# An antibody Fv against the toxin RelE

The binder covered a largely helical surface of the addiction module toxin RelE from the Microgenomates group, where lysines and arginines bordered a hydrophobic patch beside a short strand. All structures and binding effects described here were computed, not measured.

Target sequence: MFKYEFTSKSLKQLRKLDRNIQFKIINKLDEICSHEKLSANANIEHLTNFKIGEYRTRIGNYRIIFDLENDTLVILKVGHRKDVYK

Starting Fv: VH: EVQLVESGGGLVKPGGSLRLSCAASGFTFSNAWMNWVRQAPGKGLEWVGRIKSKADGYPTDYAAPVKGRFTISRDDSKNTLYLQMNSLKSEDTAVYYCTTDPDDDSTDDGTDYWGQGTLVTVSS VL: QSVLTQPPSVSGAPGQRVTISCTGSSSNYRHLGLVYWYQQLPGTAPKLIIYGNSLRASGVPDRFSASKSGPSASLAITGLQAEDEADYYCQSGDRNSDNPEVFGTGTKVTVL

The predicted pose of the binder on its target:
């Protein structure tokens, strides 16, 4: 089973979003980690430029950028698509 | 050194009103998300509400038992957080703490601060 | 409406491991939000020990760790020491909340 962990930076990014969006992101991450295989769900894309991170997933206009370390999704960035790549 | 000092607690009758203050120093108060948390004597912690920072536009959130009766406000020019408590009930008897939030921009990562608390007693 | 249930007490001898559960329950079933853990030593204000599900607060030793899985969270204290004797509270939120943030019922840790 997978798990996810925020960094201090990504946690602050999450907490600045509207509360309903925070929970949409948390529910997405909980859903991704409820499966034995990462590819089973969730519109996960492997990024080809590792400057921002290894993987991306989305919910609506929001993006979640993470690295995969063993069975742990390390959440590097969260935010609106217009802000998250900066 | 960061300090939070609550004041304004005391004895009040049911249906009465009371205003608590929390004087803050040692950090950039206007960047802080501030919370009120209460603890009835011999009981557990209960979140009361939060007010976010100036940059956020000062949105507030409240726990259900106090919504409509309590109002959180702040005065950034005085580095002071307030809790206006109206229509007080015996269930509101508690020590009231003001706290920062570990996830805002006002303090070091992984740090929050709590005041010493001020006691509010609601009794006839 | 939401209640975060913790065991009322746990105990262990010095050097042992104890765990404290924090389980969400609600008439309208919900997953936990981000989970925070607080330590309250007797006669003092609470102190943050874990934030964002698993991040240790500043100055907290690595014998404290925490994790979250769905509706449940857990705090583990290894190498239990006398100074760990305190009340411990989890805190989390509910998306549709009449209570946007909720503390758990609290757990007294006793060091034998």
């Amino acid at each position: 089973m997978f798990k996810y962990e925020f960094t201090s930076k990504s946690l602050k990014q999450l907490r600045k979003l509207d509360r309903n969006i925070q929970f949409k992101i948390i529910n997405k991450l909980d859903e991704i980690c409820s499966h034995e295989k990462l590819s089973a769900n969730a519109n996960i894309e492997h990024l080809t430029n590792f400057k921002i991170g290894e993987y991306r997933t989305r919910i609506g206009n929001y993006r979640i950028i993470f690295d995969l370390e063993n069975d742990t999704l390390v959440i590097l960035k969260v935010g609106h698509r217009k802000d998250v790549y900066k | 050194e960061v300090q939070l000092v609550e004041s304004g607690g005391g004895l009040v009758k049911p249906g009465g009103s009371l205003r608590l203050s929390c004087a803050a120093s040692g950090f950039t108060f206007s960047n802080a998300w501030m919370n009120w948390v209460r603890q009835a004597p011999g009981k557990g912690l209960e979140w009361v509400g939060r007010i976010k920072s100036k940059a956020d536009g000062y949105p507030t959130d409240y726990a259900a038992p106090v919504k409509g009766r309590f109002t959180i406000s702040r005065d950034d020019s005085k580095n002071t957080l307030y809790l206006q408590m109206n229509s007080l009930k015996s269930e509101d008897t508690a020590v009231y703490y003001c706290t920062t939030d570990p996830d805002d921009d006002s303090t070091d990562d992984g740090t929050d601060y709590w005041g010493q608390g001020t006691l509010v007693t609601v009794s006839s | 409406q939401s209640v975060l249930t913790q065991p009322p007490s746990v105990s262990g001898a010095p050097g042992q491991r104890v765990t404290i559960s924090c389980t969400g329950s609600s008439s309208n079933y919900r997953h936990l939000g981000l989970v925070y853990w607080y330590q309250q030593l007797p006669g003092t204000a609470p102190k943050l020990i874990i934030y964002g599900n698993s991040l240790r607060a500043s100055g907290v030793p690595d014998r404290f760790s925490a994790s979250k899985s769905g509706p449940s969270a857990s705090l583990a204290i290894t190498g239990l020491q006398a100074e760990d004797e305190a009340d411990y509270y989890c805190q989390s939120g509910d998306r549709n909340s009449d209570n946007p943030e909720v503390f758990g019922t609290g757990t007294k840790v006793t060091v034998l």

Numbering runs sequentially along each chain. At the start, aspartates in VH CDR-H3 paired with the target's Lys12, Arg15 and Lys16, while VL Leu34 lay against target Phe6, Leu11, Leu14, Arg15 and Ile26. Each design was made from the best one so far, called the parent.

## The VL loops around the hydrophobic patch

After VL leucine 32 to serine and VL leucine 55 to tryptophan, the binder showed a large loss in predicted affinity. Leu32 had grazed target Phe23, Ile26 and Asp30, and Leu55 had grazed target Phe6, Thr7, Ser8 and Leu11. The variant could not be placed reliably on the target, so its contacts could not explain the loss. The parent was kept.

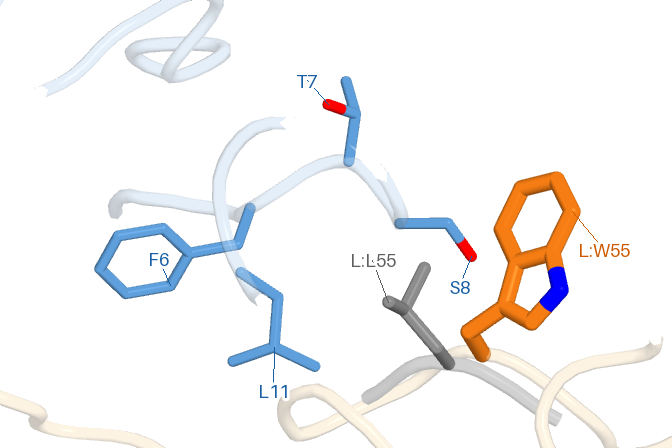
VL leucine 55 to tryptophan, overlaid on the parent's pose, with the old side chain gray, the new one orange, and target Phe6, Thr7, Ser8 and Leu11 blue. Each close-up shows one of several predicted models, with close polar atoms joined by dashes; a bond that most other predictions lack is treated as absent in the text.

For VL arginine 95 to serine, the predicted outcome was a gain of affinity. Both side chains rested against target Phe23 from CDR-L3, so the contacts did not explain the difference. Removing a positive charge near a basic surface may have helped. This design became the parent.

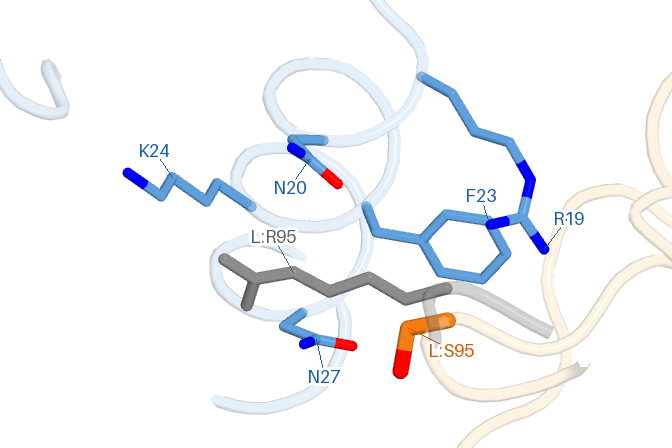
VL arginine 95 to serine, with target Arg19, Phe23 and Lys24.

The variant with VL aspartate 94 to arginine lost predicted affinity. Asp94, in CDR-L3, had made a backbone hydrogen bond to target Arg19, whereas the arginine only brushed Arg19 and Phe23. VH Arg50 also came close to Arg19. The lost bond and the gathering of positive charges probably both hurt, and the replacement was dropped.

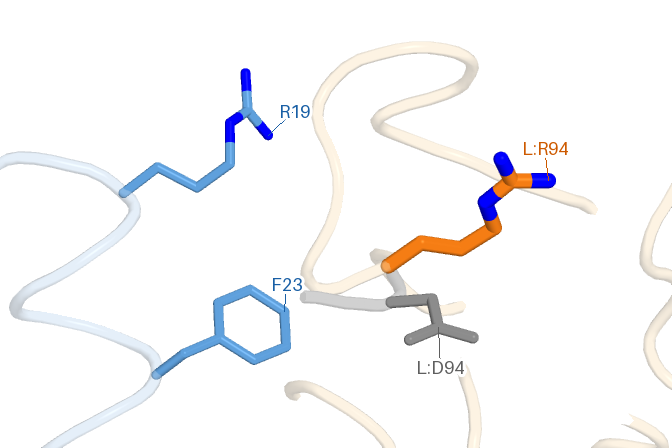
VL aspartate 94 to arginine, with target Arg19 and Phe23.

The effect of VL tyrosine 51 to phenylalanine with VL proline 100 to tyrosine on modelled binding was strongly negative. At framework position 51, phenylalanine still touched target Leu11 but lacked the hydroxyl for the hydrogen bond to Ser8. In CDR-L3, proline's packing against target Arg19 gave way to a backbone hydrogen bond, while VL Asp94 lost its bond to that arginine and VL Glu101 gained a salt bridge to it. Either replacement could have been responsible, and neither was kept.

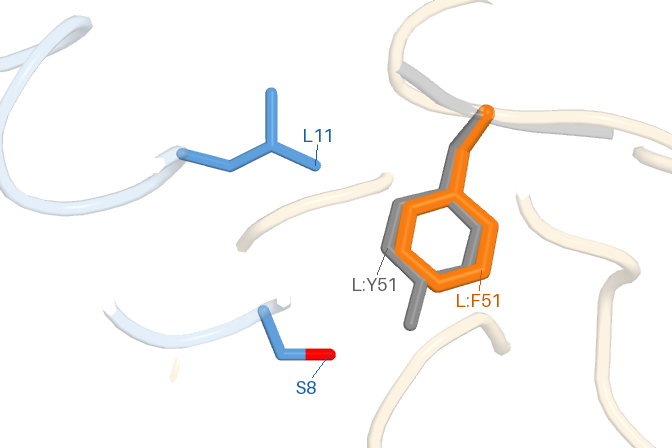
VL tyrosine 51 to phenylalanine, with target Ser8 and Leu11.

With VL glycine 52 to asparagine and VL proline 100 to isoleucine, predicted binding was greatly weakened relative to the parent. Gly52, in CDR-L2, had just reached target Leu11, and Pro100 had leaned on target Arg19. No dependable bound structure emerged. Glycine and proline both influence backbone shape, so the loops may have been disturbed. The parent stood.

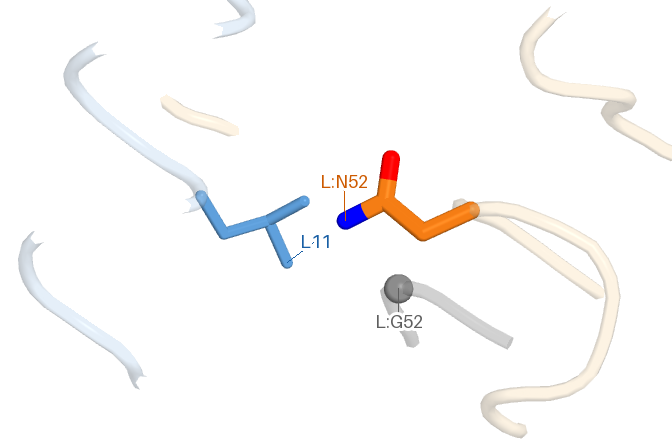
VL glycine 52 to asparagine, with target Leu11.

## CDR-H3 and the VL contacts along the helices

Together, VH threonine 107 to serine and VL histidine 31 to threonine were predicted to enhance affinity. In CDR-H3, Thr107 had made no lasting contact, whereas serine formed a backbone hydrogen bond to target Lys12, although VH Asp105 lost a salt bridge to that lysine. In CDR-L1, threonine kept histidine's hydrogen bond to target Asp30 but not its packing against Asn27 and Asp30. The new bond may have helped, but the replacements were not tested separately. Both were carried forward.

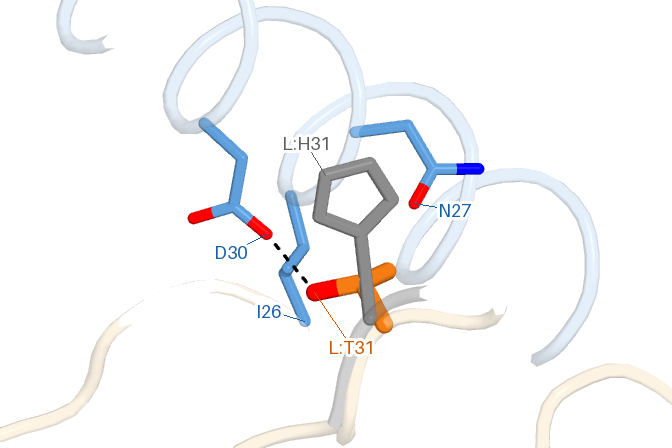
VL histidine 31 to threonine, with target Ile26, Asn27 and Asp30.

After VH aspartate 101 to glutamate, the binder showed a loss in computed affinity. This CDR-H3 position kept its salt bridge to target Arg15, and VL Glu101 added another, so the contacts gave no clear cause. The extra methylene may have fitted less well around Arg15, which would mean that length mattered as well as charge. Aspartate was retained.

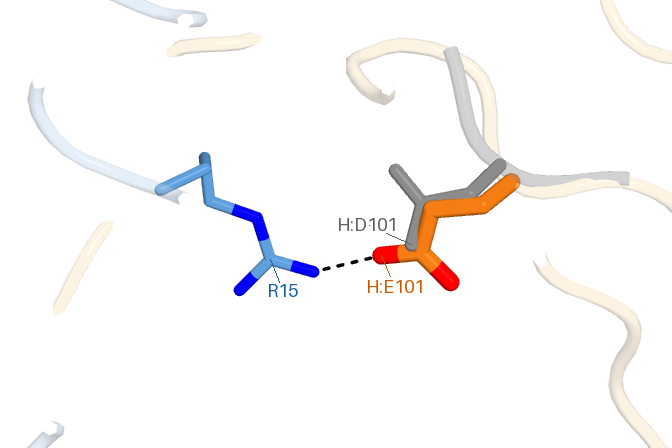
VH aspartate 101 to glutamate, with target Arg15.

For VH aspartate 105 to leucine with VL serine 95 to arginine, the prediction was a loss of affinity. Leucine gave up the salt bridge to target Lys16 and only skimmed Lys12 and Lys16. VH Asp108 and Asp56 paired with those lysines instead, and VH Asp109 left target Ser8 and Lys12. VL Arg95 touched target Phe23 as serine had, but it undid an earlier favorable replacement, so the loss could not be assigned to the leucine. The parent was unchanged.

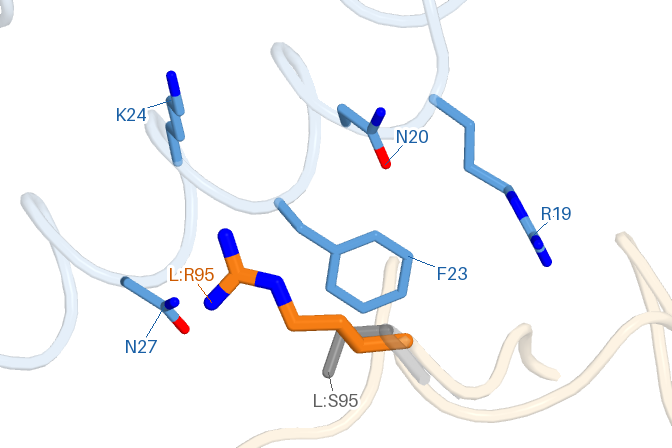
VL serine 95 to arginine, with target Arg19, Phe23 and Lys24.

## The strand and the margins of the site

The variant with VL glycine 52 to glutamate and VL glycine 93 to methionine showed a large predicted affinity loss. Both glycines had made only faint contact. Glu52 now lay against target Phe6 and hydrogen-bonded to its backbone, while Met93, in CDR-L3, pressed on target Phe23. However, the Fv shifted, and despite some new contacts elsewhere, CDR-H3 lost interactions with target Ser8, Lys12 and Lys16. The added bulk may have pushed the binder out of position. Both glycines stayed.

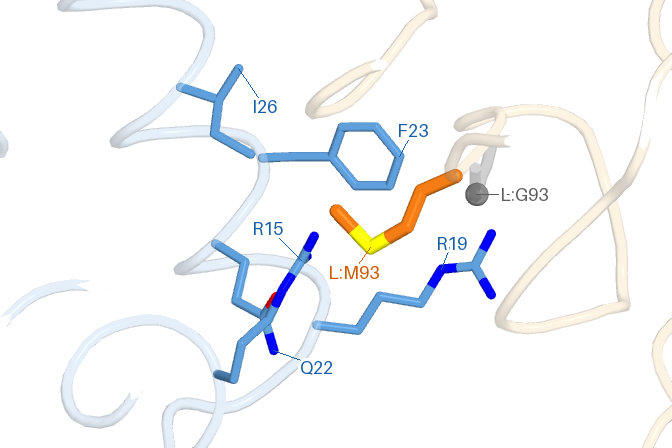
VL glycine 93 to methionine, with target Arg15, Arg19, Phe23 and Ile26.

The effect of VL serine 54 to threonine on predicted binding was about neutral. In CDR-L2, the added methyl group turned a glancing contact with target Glu5 into packing, which apparently counted for little at this edge of the site. The parent kept serine.

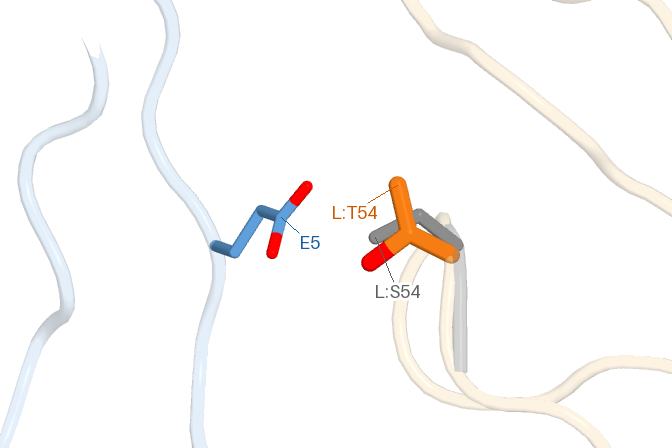
VL serine 54 to threonine, with target Glu5.

With VH arginine 50 to tryptophan, modelled binding was essentially unchanged. The CDR-H2 arginine had placed a positive charge near target Arg15, while tryptophan made no persistent contact. That repulsion was perhaps weak, or its removal was offset by another cost. The replacement was not adopted.

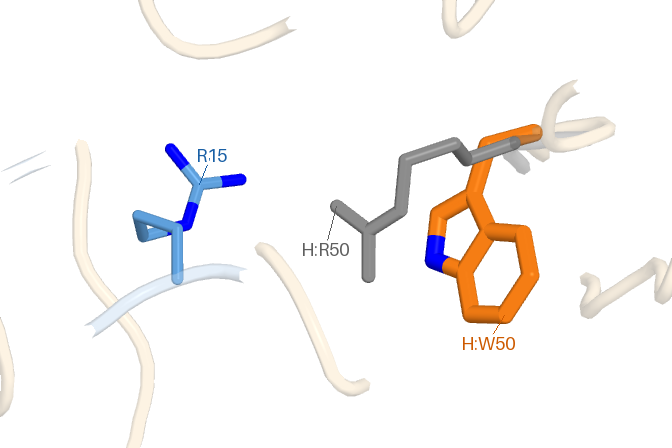
VH arginine 50 to tryptophan, with target Arg15.

## Around the target's first helix

The pair VL tyrosine 51 to arginine and VL aspartate 94 to leucine was predicted to be affinity-enhancing. Arg51 preserved both the hydrogen bond to target Ser8 and the packing against Leu11, as a long chain with a polar tip can. Leu94 kept the backbone hydrogen bond to target Arg19, which therefore did not require an acidic side chain. VL Thr31 gained packing against target Phe23 and Asn27 and a hydrogen bond to Asn27, while VH Asp109 lost its contacts with target Ser8 and Lys12. This design became the parent.

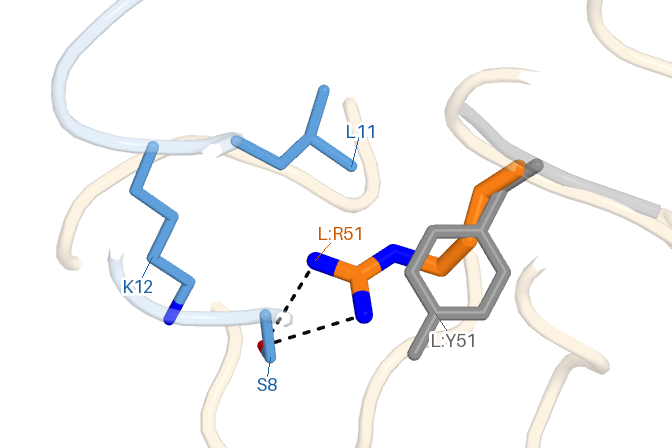
VL tyrosine 51 to arginine, with target Ser8, Leu11 and Lys12.

After VH aspartate 105 to methionine and VL serine 97 to glycine, the binder roughly matched the parent in predicted affinity. Methionine exchanged the salt bridge to target Lys16 for packing along Lys12 and Lys16, whose long stems can accept a nonpolar partner. VL position 97, in CDR-L3, stayed at the fringe of target Arg19. The new packing may have offset the losses, which included the VH Asp103 salt bridge to target Arg15. Neither replacement was carried forward.

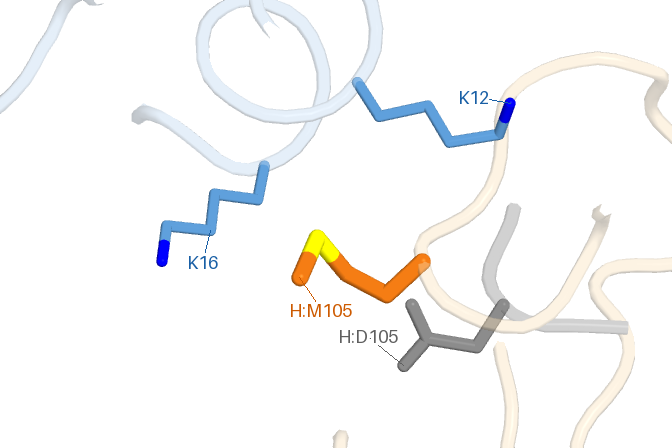
VH aspartate 105 to methionine, with target Lys12 and Lys16.

The variant with VL arginine 51 to tyrosine lost predicted affinity. Both residues bonded to target Ser8 and touched Leu11, so the difference seemed to lie elsewhere. Although VH gained some contacts, VH Asp103 and VL Leu55 came away from target Leu11, and VL Leu34 from target Ile26. Because VL Leu94 remained, this reversal isolated a benefit of Arg51, perhaps through closer seating on the hydrophobic patch. Arginine was kept.

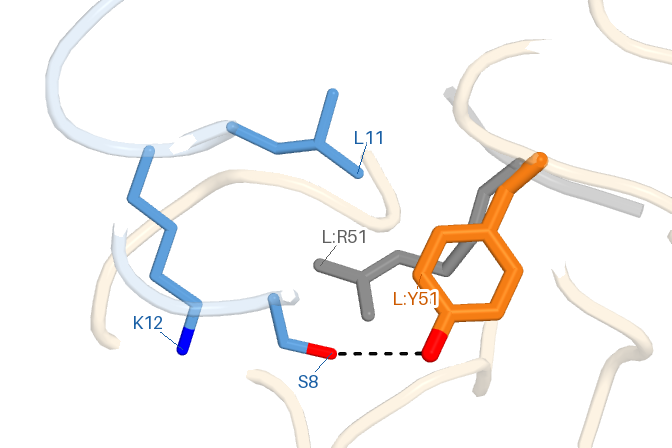
VL arginine 51 to tyrosine, with target Ser8, Leu11 and Lys12.

The effect of VL leucine 34 to tryptophan with VL glycine 52 to tryptophan on computed binding was strongly negative. Leu34, in CDR-L1, had occupied the middle of the hydrophobic patch, with Gly52 just reaching target Phe6 and Leu11. The variant yielded no trustworthy complex. Two indole rings probably exceeded the available space, though neither was tested alone. The parent was retained.

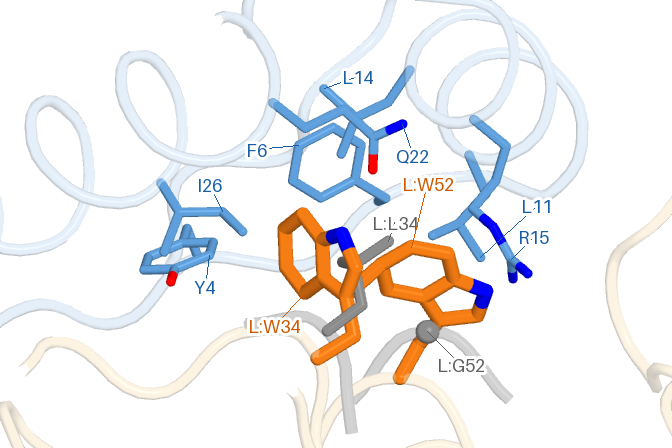
VL leucine 34 to tryptophan and VL glycine 52 to tryptophan, with target Phe6, Leu11, Leu14, Arg15 and Ile26.

## The whole interface

The best design carried VH Ser107 and VL Thr31, Arg51, Leu94 and Ser95. It was predicted to bind far better than the starting Fv, and its interface was modelled with confidence.

Final Fv: VH: EVQLVESGGGLVKPGGSLRLSCAASGFTFSNAWMNWVRQAPGKGLEWVGRIKSKADGYPTDYAAPVKGRFTISRDDSKNTLYLQMNSLKSEDTAVYYCTTDPDDDSSDDGTDYWGQGTLVTVSS VL: QSVLTQPPSVSGAPGQRVTISCTGSSSNYRTLGLVYWYQQLPGTAPKLIIRGNSLRASGVPDRFSASKSGPSASLAITGLQAEDEADYYCQSGLSNSDNPEVFGTGTKVTVL

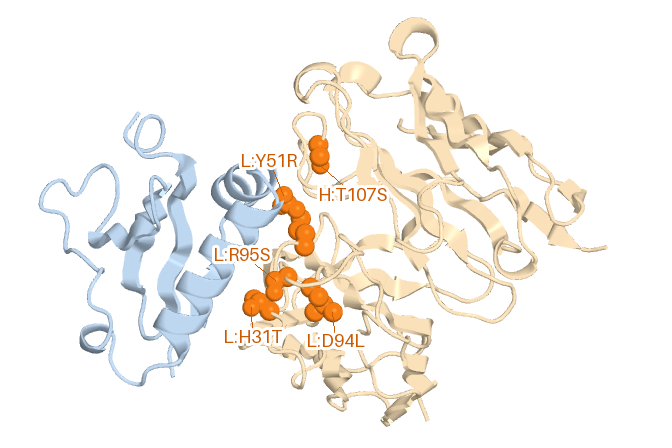
The final complex, with the target pale blue, the binder pale orange and the side chains that differ from the start as orange spheres.

The predictions favored a binder that covered the hydrophobic patch with VL Leu34 and surrounded target Arg15 with VH Trp33, Asp101 and Asp103 and VL Tyr36. Aspartate was preferred to glutamate at VH 101, whereas VH 105 appeared to accept either an acid or methionine beside target Lys16. At VL 51, the favored side chain both bonded to target Ser8 and packed against Leu11, with arginine ahead of tyrosine. VL Lys68 held target Tyr4 and Asp30, and VL 94 made a backbone hydrogen bond to target Arg19. Small polar residues suited VL 95 and, as a pair, VL 31 and VH 107.

The predictions disfavored arginine at VL 94 or 95. Every design that replaced VL Leu32, Leu34, Gly52, Leu55, Gly93 or Pro100 was also predicted to bind far more weakly, although these replacements always came in pairs, so their individual costs remained uncertain.